Nanobody substitutions against the toxin RelE

The target is the addiction module toxin RelE: MQVIFDDRGCKSFFKKYNRQKKIIKDLIEKAIVKEVTTGMTKIKLASRKRIKGQKIYEFRLNLGTIGSARIAFSVFKDQATIYFISKDIEKASFSKAFEKILR

The starting nanobody, numbered sequentially rather than by an antibody scheme: EVQLVESGGGLVQPGGSLRLSCAASGRTSGVYLVGWFRQAPGKGRELVASIFLGDGTTYYPDSVEGRFTISRDNAKRMVYLQMNSLRAEDTAVYYCAAAAGGVSKPGYAYWGQGTQVTVSS

The two are predicted to dock like this:
């Protein structure tokens, strides 16, 4: 499965955690593959909006030494796109921040 | 619009092997992921193997410890589960399931009827 990070919502996060970027990408990729292959049971809608006709989901994951974070993503065939990453683990605050990026 | 039919289940002794088959039919062009799940009595359904049909990437949970191998034959629309070194705790109904693009439900949208695997001496 291919995992793509969208610059618009992910660039500032990876600038902040530049030293751990490789490890964080690997952790996110493994978590996405696990969630997709196990049936996407831990997800919720990140927004009422769609991107390229696809629903956008979010879930919380552990990023090792930097702690928990939330991501917004979609899956189309064997490609996942990560649209947003944030340390803001409260769902309402995360959703507001993500929807500002969509504008 | 996708139909899945499992076969190859049966009774086997501990340490034995079985090969399960999943035949897909219907509008299969959108299917990108196939998984094998099992459900023992009184337990929830759990994934035991999955494969991405495009690149052939596989995923296995720790519970199968390298004893199970999933494979595909896209030309025949078949997915297989090779189960080796079977144990009593592998006794379950095994289901083939598929995820497809363009459906409203996230995850595995299509499921087979299941095939019984019983590991007993």

All structures and outcomes here are computed, with nothing measured in the lab.

In the first trial, Tyr59Ser in the binder leaves predicted binding about as it is. The CDR2 tyrosine lies against the target's helical Lys34 and Thr37, while serine makes no lasting contact. That packing seems dispensable here, but the working design keeps tyrosine.

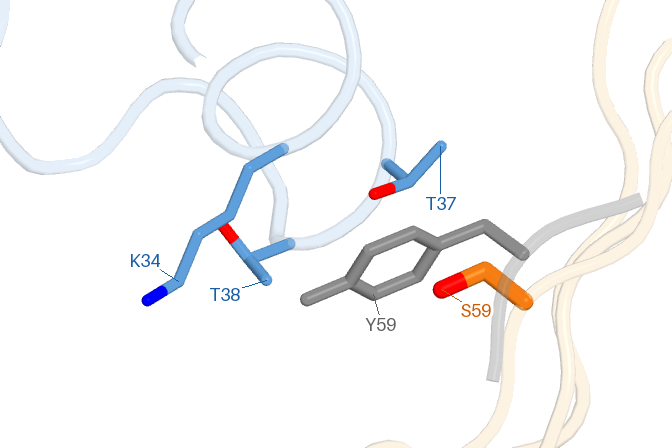
Tyr59Ser beside target Lys34, Thr37 and Thr38, with the old side chain gray, the new one orange and target residues blue. Each close-up shows one of several predicted models, with close polar atoms joined by dashes; some don't hold up in repeat predictions, and the text doesn't count them.

Ser50Ile probably leaves the binder holding the target far less tightly, and the model finds no reliable placement. This CDR2 serine sits against target Thr37, where there may be no room for a branched hydrocarbon.

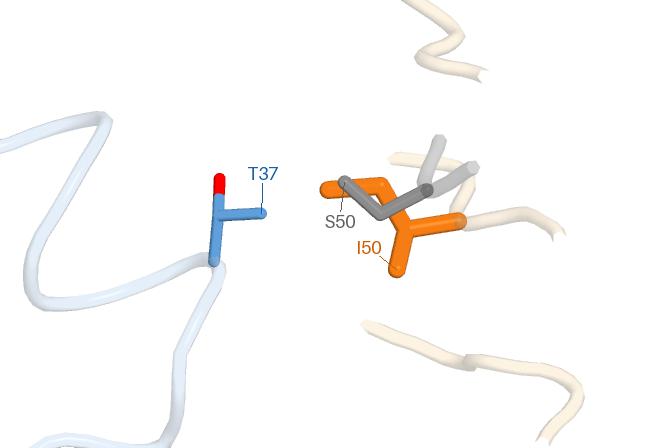
Ser50Ile beside target Thr37.

Incorporating Tyr108Ala is expected to reduce affinity sharply. The CDR3 tyrosine hydrogen-bonds to the backbone of target Thr37 and rests on Thr37 and Gly39. Alanine has neither ring nor hydroxyl, which plausibly explains why no dependable complex emerges.

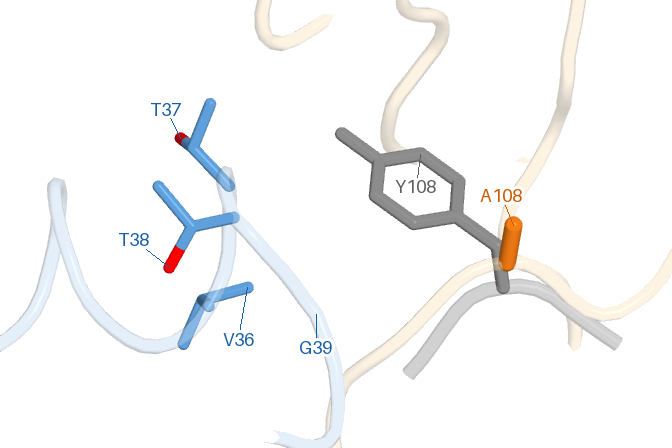
Tyr108Ala with target Val36 through Gly39.

Leu33Val/Tyr59Leu/Gly107Phe is predicted to weaken binding greatly, leaving the pose uncertain. The binder's Leu33, in CDR1, covers target Val36 and Thr37, and its Gly107, in CDR3, grazes target Gly39 and Met40. A phenyl ring could crowd that loop, but the three effects cannot be separated.

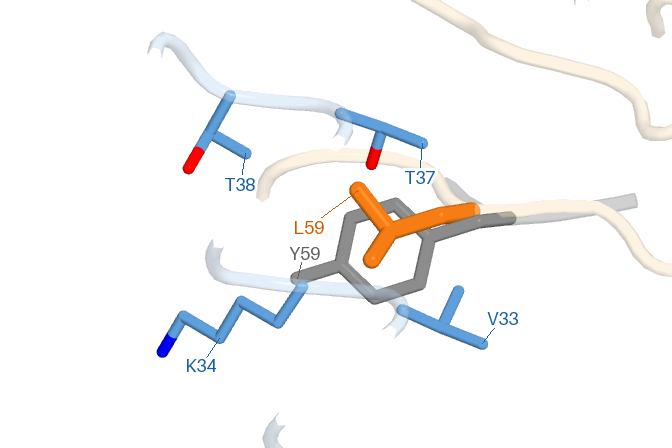
Tyr59Leu with target Val33, Lys34, Thr37 and Thr38.

Gly107Thr leaves the modelled binder gripping more tightly and joins the working design. Where glycine only skimmed the surface, threonine nestles against target Val36 and hydrogen-bonds to its backbone. A small hydroxyl side chain seems well suited to this stretch, where helix gives way to loop. The binder's Lys105 also gains a bond to the backbone of target Ile43, although a few contacts elsewhere lapse.

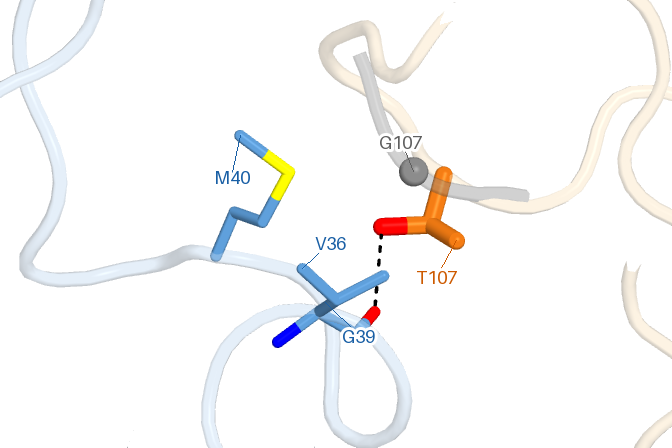
Gly107Thr with target Val36, Gly39 and Met40.

Incorporating Gly30Asp/Tyr32Gly/Asp55Ser boosts predicted affinity greatly, and all three are carried forward. In CDR2, Asp55 held a negative charge close to target Asp78. Serine keeps the bond to the backbone of target Met1 and adds one to Asp78, plausibly turning repulsion into attraction. The new CDR1 residues only brush target Lys77, but the binder's Ser29 and Gly101 now bond to it through backbone. No single substitution can claim the gain.

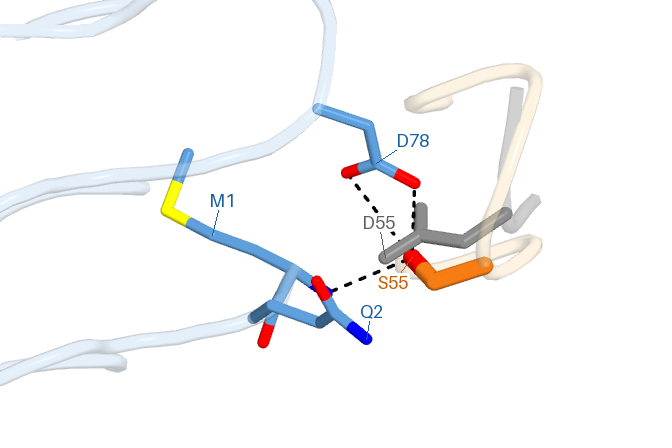
Asp55Ser with target Met1, Gln2 and Asp78.

Leu33Val/Ser55Gly/Val103Pro/Thr107Ser in the binder is predicted to weaken binding severely, with no trustworthy pose. The binder's Val103 pairs backbone to backbone with Val75 on a target strand, and proline lacks the amide hydrogen such pairing often needs. Ser55 also loses its hydroxyl and Thr107 its methyl, so there are several suspects.

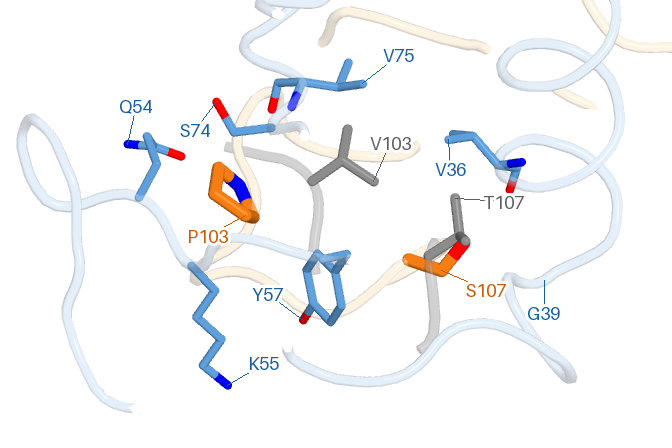
Val103Pro/Thr107Ser laid onto the earlier design's pose, with target residues including Val36, Gly39 and Val75.

Gly54Leu probably leaves the binder holding on about as tightly, and is not kept. The backbone bond from this CDR2 position to target Asp78 survives, and leucine adds packing against that residue. Hydrocarbon beside a carboxylate seems to offer little.

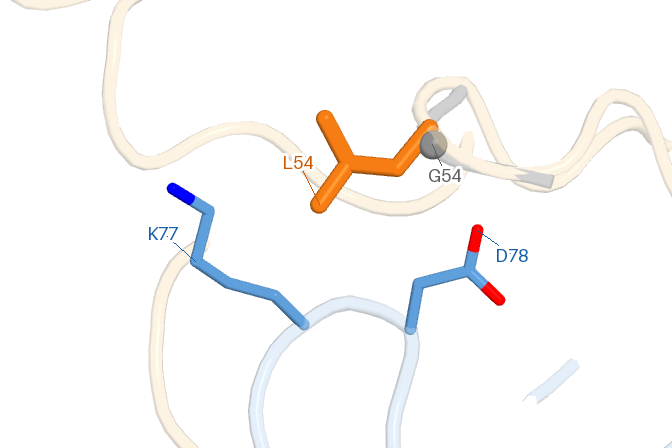
Gly54Leu with target Lys77 and Asp78.

Incorporating Lys105Ser is expected to cut affinity steeply. The CDR3 lysine lies along target Met40 and Tyr57, bonds to the backbones of Met40 and Ile43, and makes a backbone bond with Tyr57. Serine merely grazes Tyr57. The binder's Gly101 and Thr107 lose their bonds too, suggesting that lysine steadies the loop in this design.

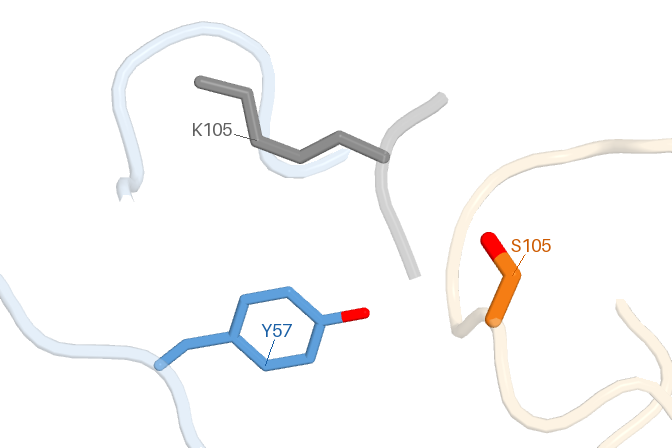
Lys105Ser near target Tyr57, with the old binder laid onto the new pose.

Phe52His/Gly54Tyr/Ser55Asn/Gly101Pro is predicted to weaken binding greatly, and no convincing complex forms. The binder's Phe52 spans target Met1, Val33, Thr37 and Asp78, a partly greasy patch that may suit histidine less well. Proline could also disrupt the backbone pairing with target Lys77, though neither idea is tested alone.

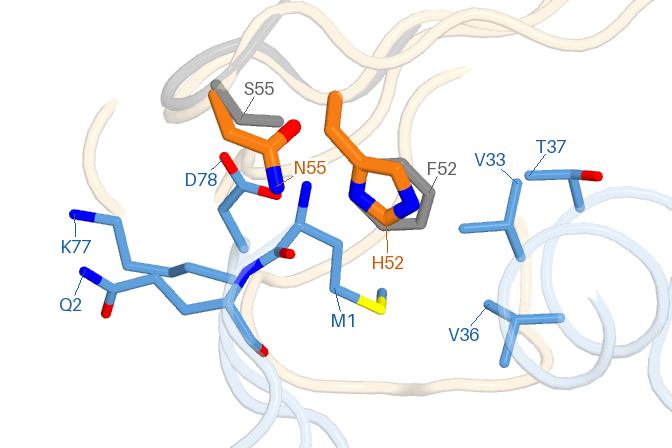
Phe52His/Ser55Asn laid onto the earlier design's pose, with target residues including Met1, Val33, Thr37 and Asp78.

Gly32Phe/Ser55Thr/Ser104Asn leaves the modelled binder attached far less tightly. Phenylalanine settles on target Lys77, and the binder's Asp30 gains a salt bridge to it. However, Thr55 retains only the backbone bond to target Asp78, and Ser29 lets go of Lys77. Asn104, like the serine before it, makes only glancing contact. The new contacts apparently fail to compensate.

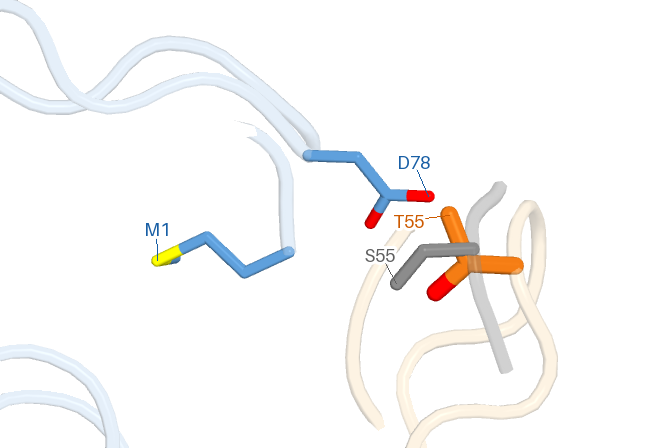
Ser55Thr with target Met1 and Asp78.

Incorporating Ser104Asn alone also reduces predicted affinity sharply. This time asparagine lies against target Lys55 and Tyr57 and bonds to the backbone of Val75, while the binder's Phe52 slips off target Val33 and Thr37. The local gain may come at the price of shifting the binder, and this substitution could account for the previous result.

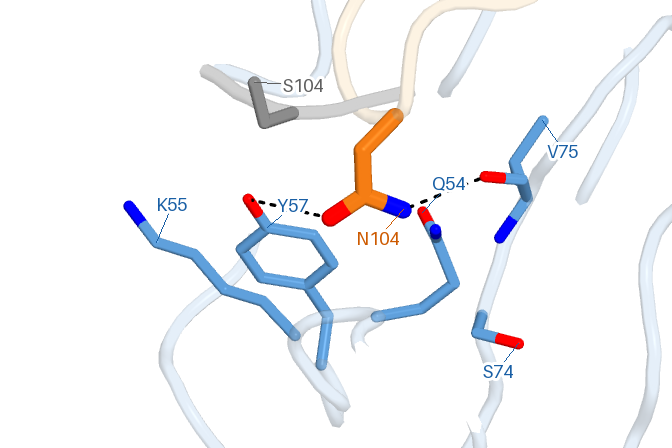
Ser104Asn with target Gln54, Lys55, Tyr57, Ser74 and Val75.

Ser50Val/Phe52Tyr/Val103Ile/Thr107Ile in the binder is predicted to weaken binding greatly, with no settled pose. Each substitution adds bulk at an existing contact. Valine recalls the earlier isoleucine beside target Thr37, and Ile107 has no hydroxyl for the backbone of target Val36, so either could contribute.

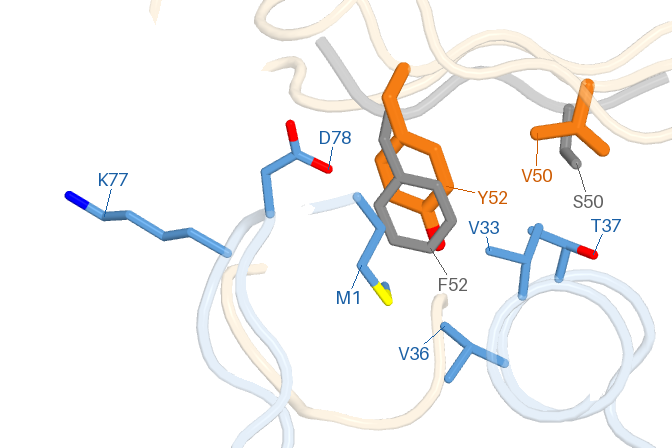
Phe52Tyr/Ser50Val with target residues including Met1, Val33, Val36 and Thr37.

Gly32Asp/Leu33Val/Tyr59Phe/Gly102Asn probably leaves the binder holding far less tightly. Asp32 and Asn102 find no stable partner, the shortened residue 33 hardly reaches target Thr37, and Phe59 keeps target Lys34 but loses Thr38. Backbone bonds to target Lys77 and Asp78 also disappear, suggesting a general loosening.

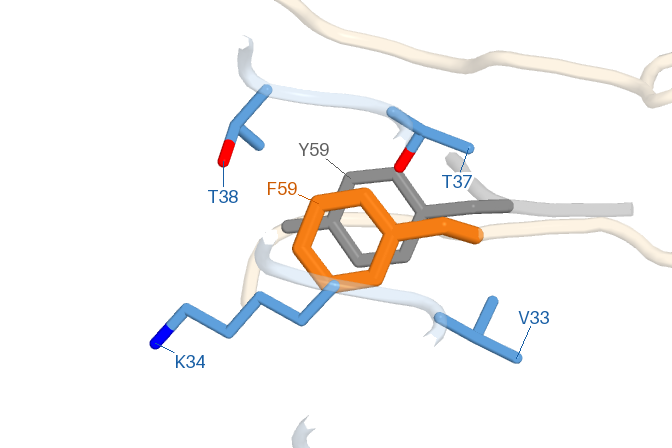
Tyr59Phe with target Val33, Lys34, Thr37 and Thr38.

Incorporating Ser55Thr/Ser104Asp/Lys105Leu is expected to lower affinity substantially. Here Thr55 preserves serine's hydrogen bonds, and Asp104 rests against target Lys55. Leucine still touches target Met40 but makes none of lysine's hydrogen bonds, a plausible though unisolated cause.

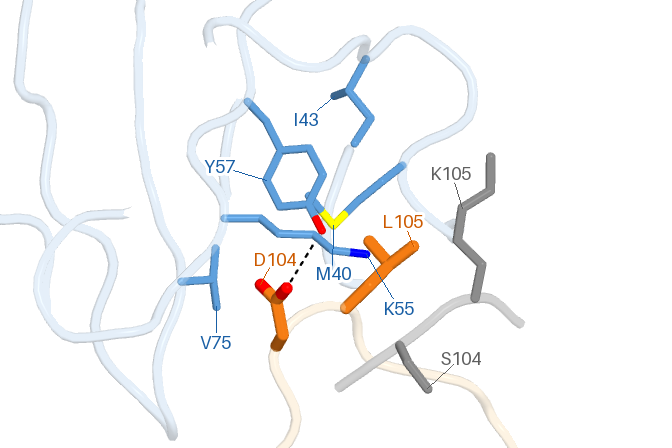
Lys105Leu/Ser104Asp with target Met40, Ile43, Lys55, Tyr57 and Val75, the old binder laid onto the new pose.

Gly102Ile is predicted to weaken binding greatly. This CDR3 glycine skims target Gln54, Val75 and Phe76, whereas isoleucine only brushes Phe76, and the binder's neighbouring Gly101 loses its pairing with target Lys77. A bulky, beta-branched residue may distort this stretch of backbone.

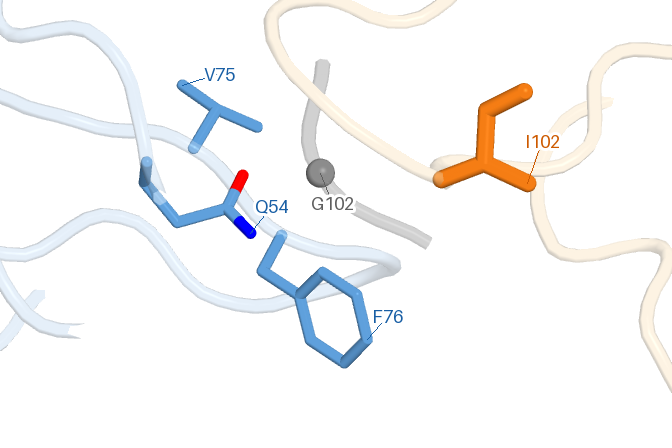
Gly102Ile with target Gln54, Val75 and Phe76.

Leu33Phe/Leu53Thr/Tyr59Gln/Tyr108Glu leaves the modelled binder bound far less tightly and without a credible pose. The binder's Leu53 only grazes target Asp78, but the other three residues meet the helix around target Thr37. Losing Tyr108 could suffice, given the alanine result.

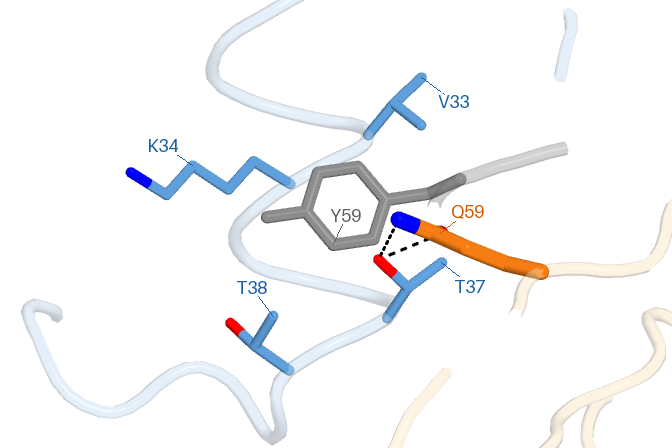
Tyr59Gln with target Val33, Lys34, Thr37 and Thr38.

Incorporating Lys105Phe reduces predicted affinity sharply. The ring lands on target Phe76 and Lys77, away from lysine's site at Met40 and Tyr57. The binder's Gly101 and Val103 both lose their backbone pairing, so the new packing seems to pull CDR3 out of register.

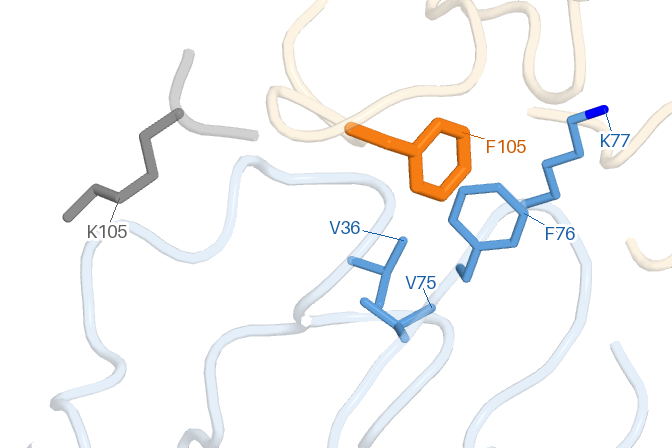
Lys105Phe with target Val36, Val75, Phe76 and Lys77, the old binder laid onto the new pose.

Asp30Tyr/Gly102Asp/Ser104Arg/Lys105Ser in the binder is predicted to strengthen binding, and becomes the working design. Asp102 packs against and hydrogen-bonds to target Gln54, while Tyr30 and Arg104 touch the target only lightly. Ser105, so costly alone, now keeps lysine's contacts with target Met40 and Tyr57, and Thr107 gains bonds to target Gly39. The accompanying substitutions presumably hold CDR3 where serine can reach, although the contacts do not show which is responsible.

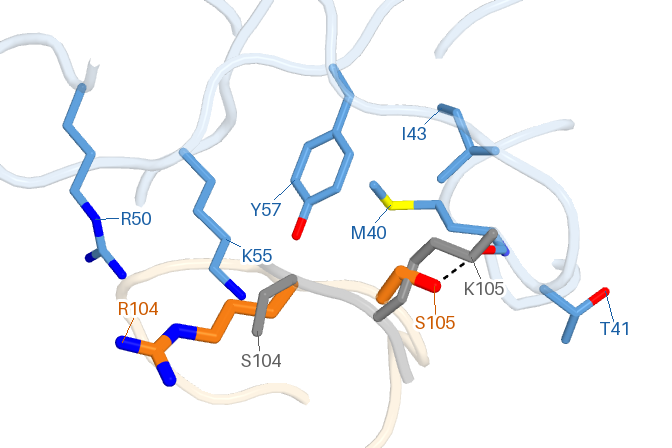
Lys105Ser/Ser104Arg with target residues including Met40, Ile43, Lys55 and Tyr57.

That design is the best overall, with a confidently modelled interface and far better predicted binding than the start: EVQLVESGGGLVQPGGSLRLSCAASGRTSYVGLVGWFRQAPGKGRELVASIFLGSGTTYYPDSVEGRFTISRDNAKRMVYLQMNSLRAEDTAVYYCAAAAGDVRSPTYAYWGQGTQVTVSS

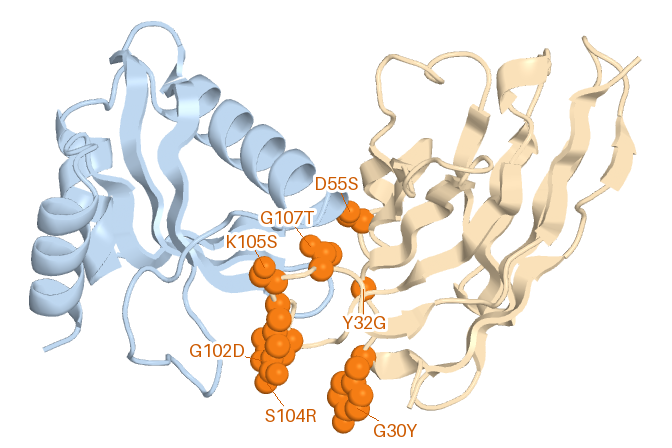
The final complex, target pale blue and binder pale orange, with side chains that differ from the start as orange spheres.

Around the target's Val33 to Gly39, the predictions favor a binder with Tyr108 and a small Ser50 against Thr37, Phe52 on the hydrophobic patch beside Met1, and Thr107 bonding to exposed backbone. Near target Asp78 they favor a neutral hydrogen-bond donor such as Ser55 over another acid, though that change was only tested in company.

Along target Val75 to Lys77, they favor backbone pairing through the binder's Gly101 and Val103, with Asp102 reaching target Gln54. Binder position 105 does best with a polar residue that holds target Met40 and Tyr57: lysine, or serine with the accompanying substitutions. The models argue against branched hydrocarbons at binder positions 50 and 102, asparagine at 104, hydrophobic residues at 105, loss of Tyr108 and, less certainly, proline in the paired stretch. Extra packing seems worth little if it disturbs the hydrogen bonds that hold the loops in place.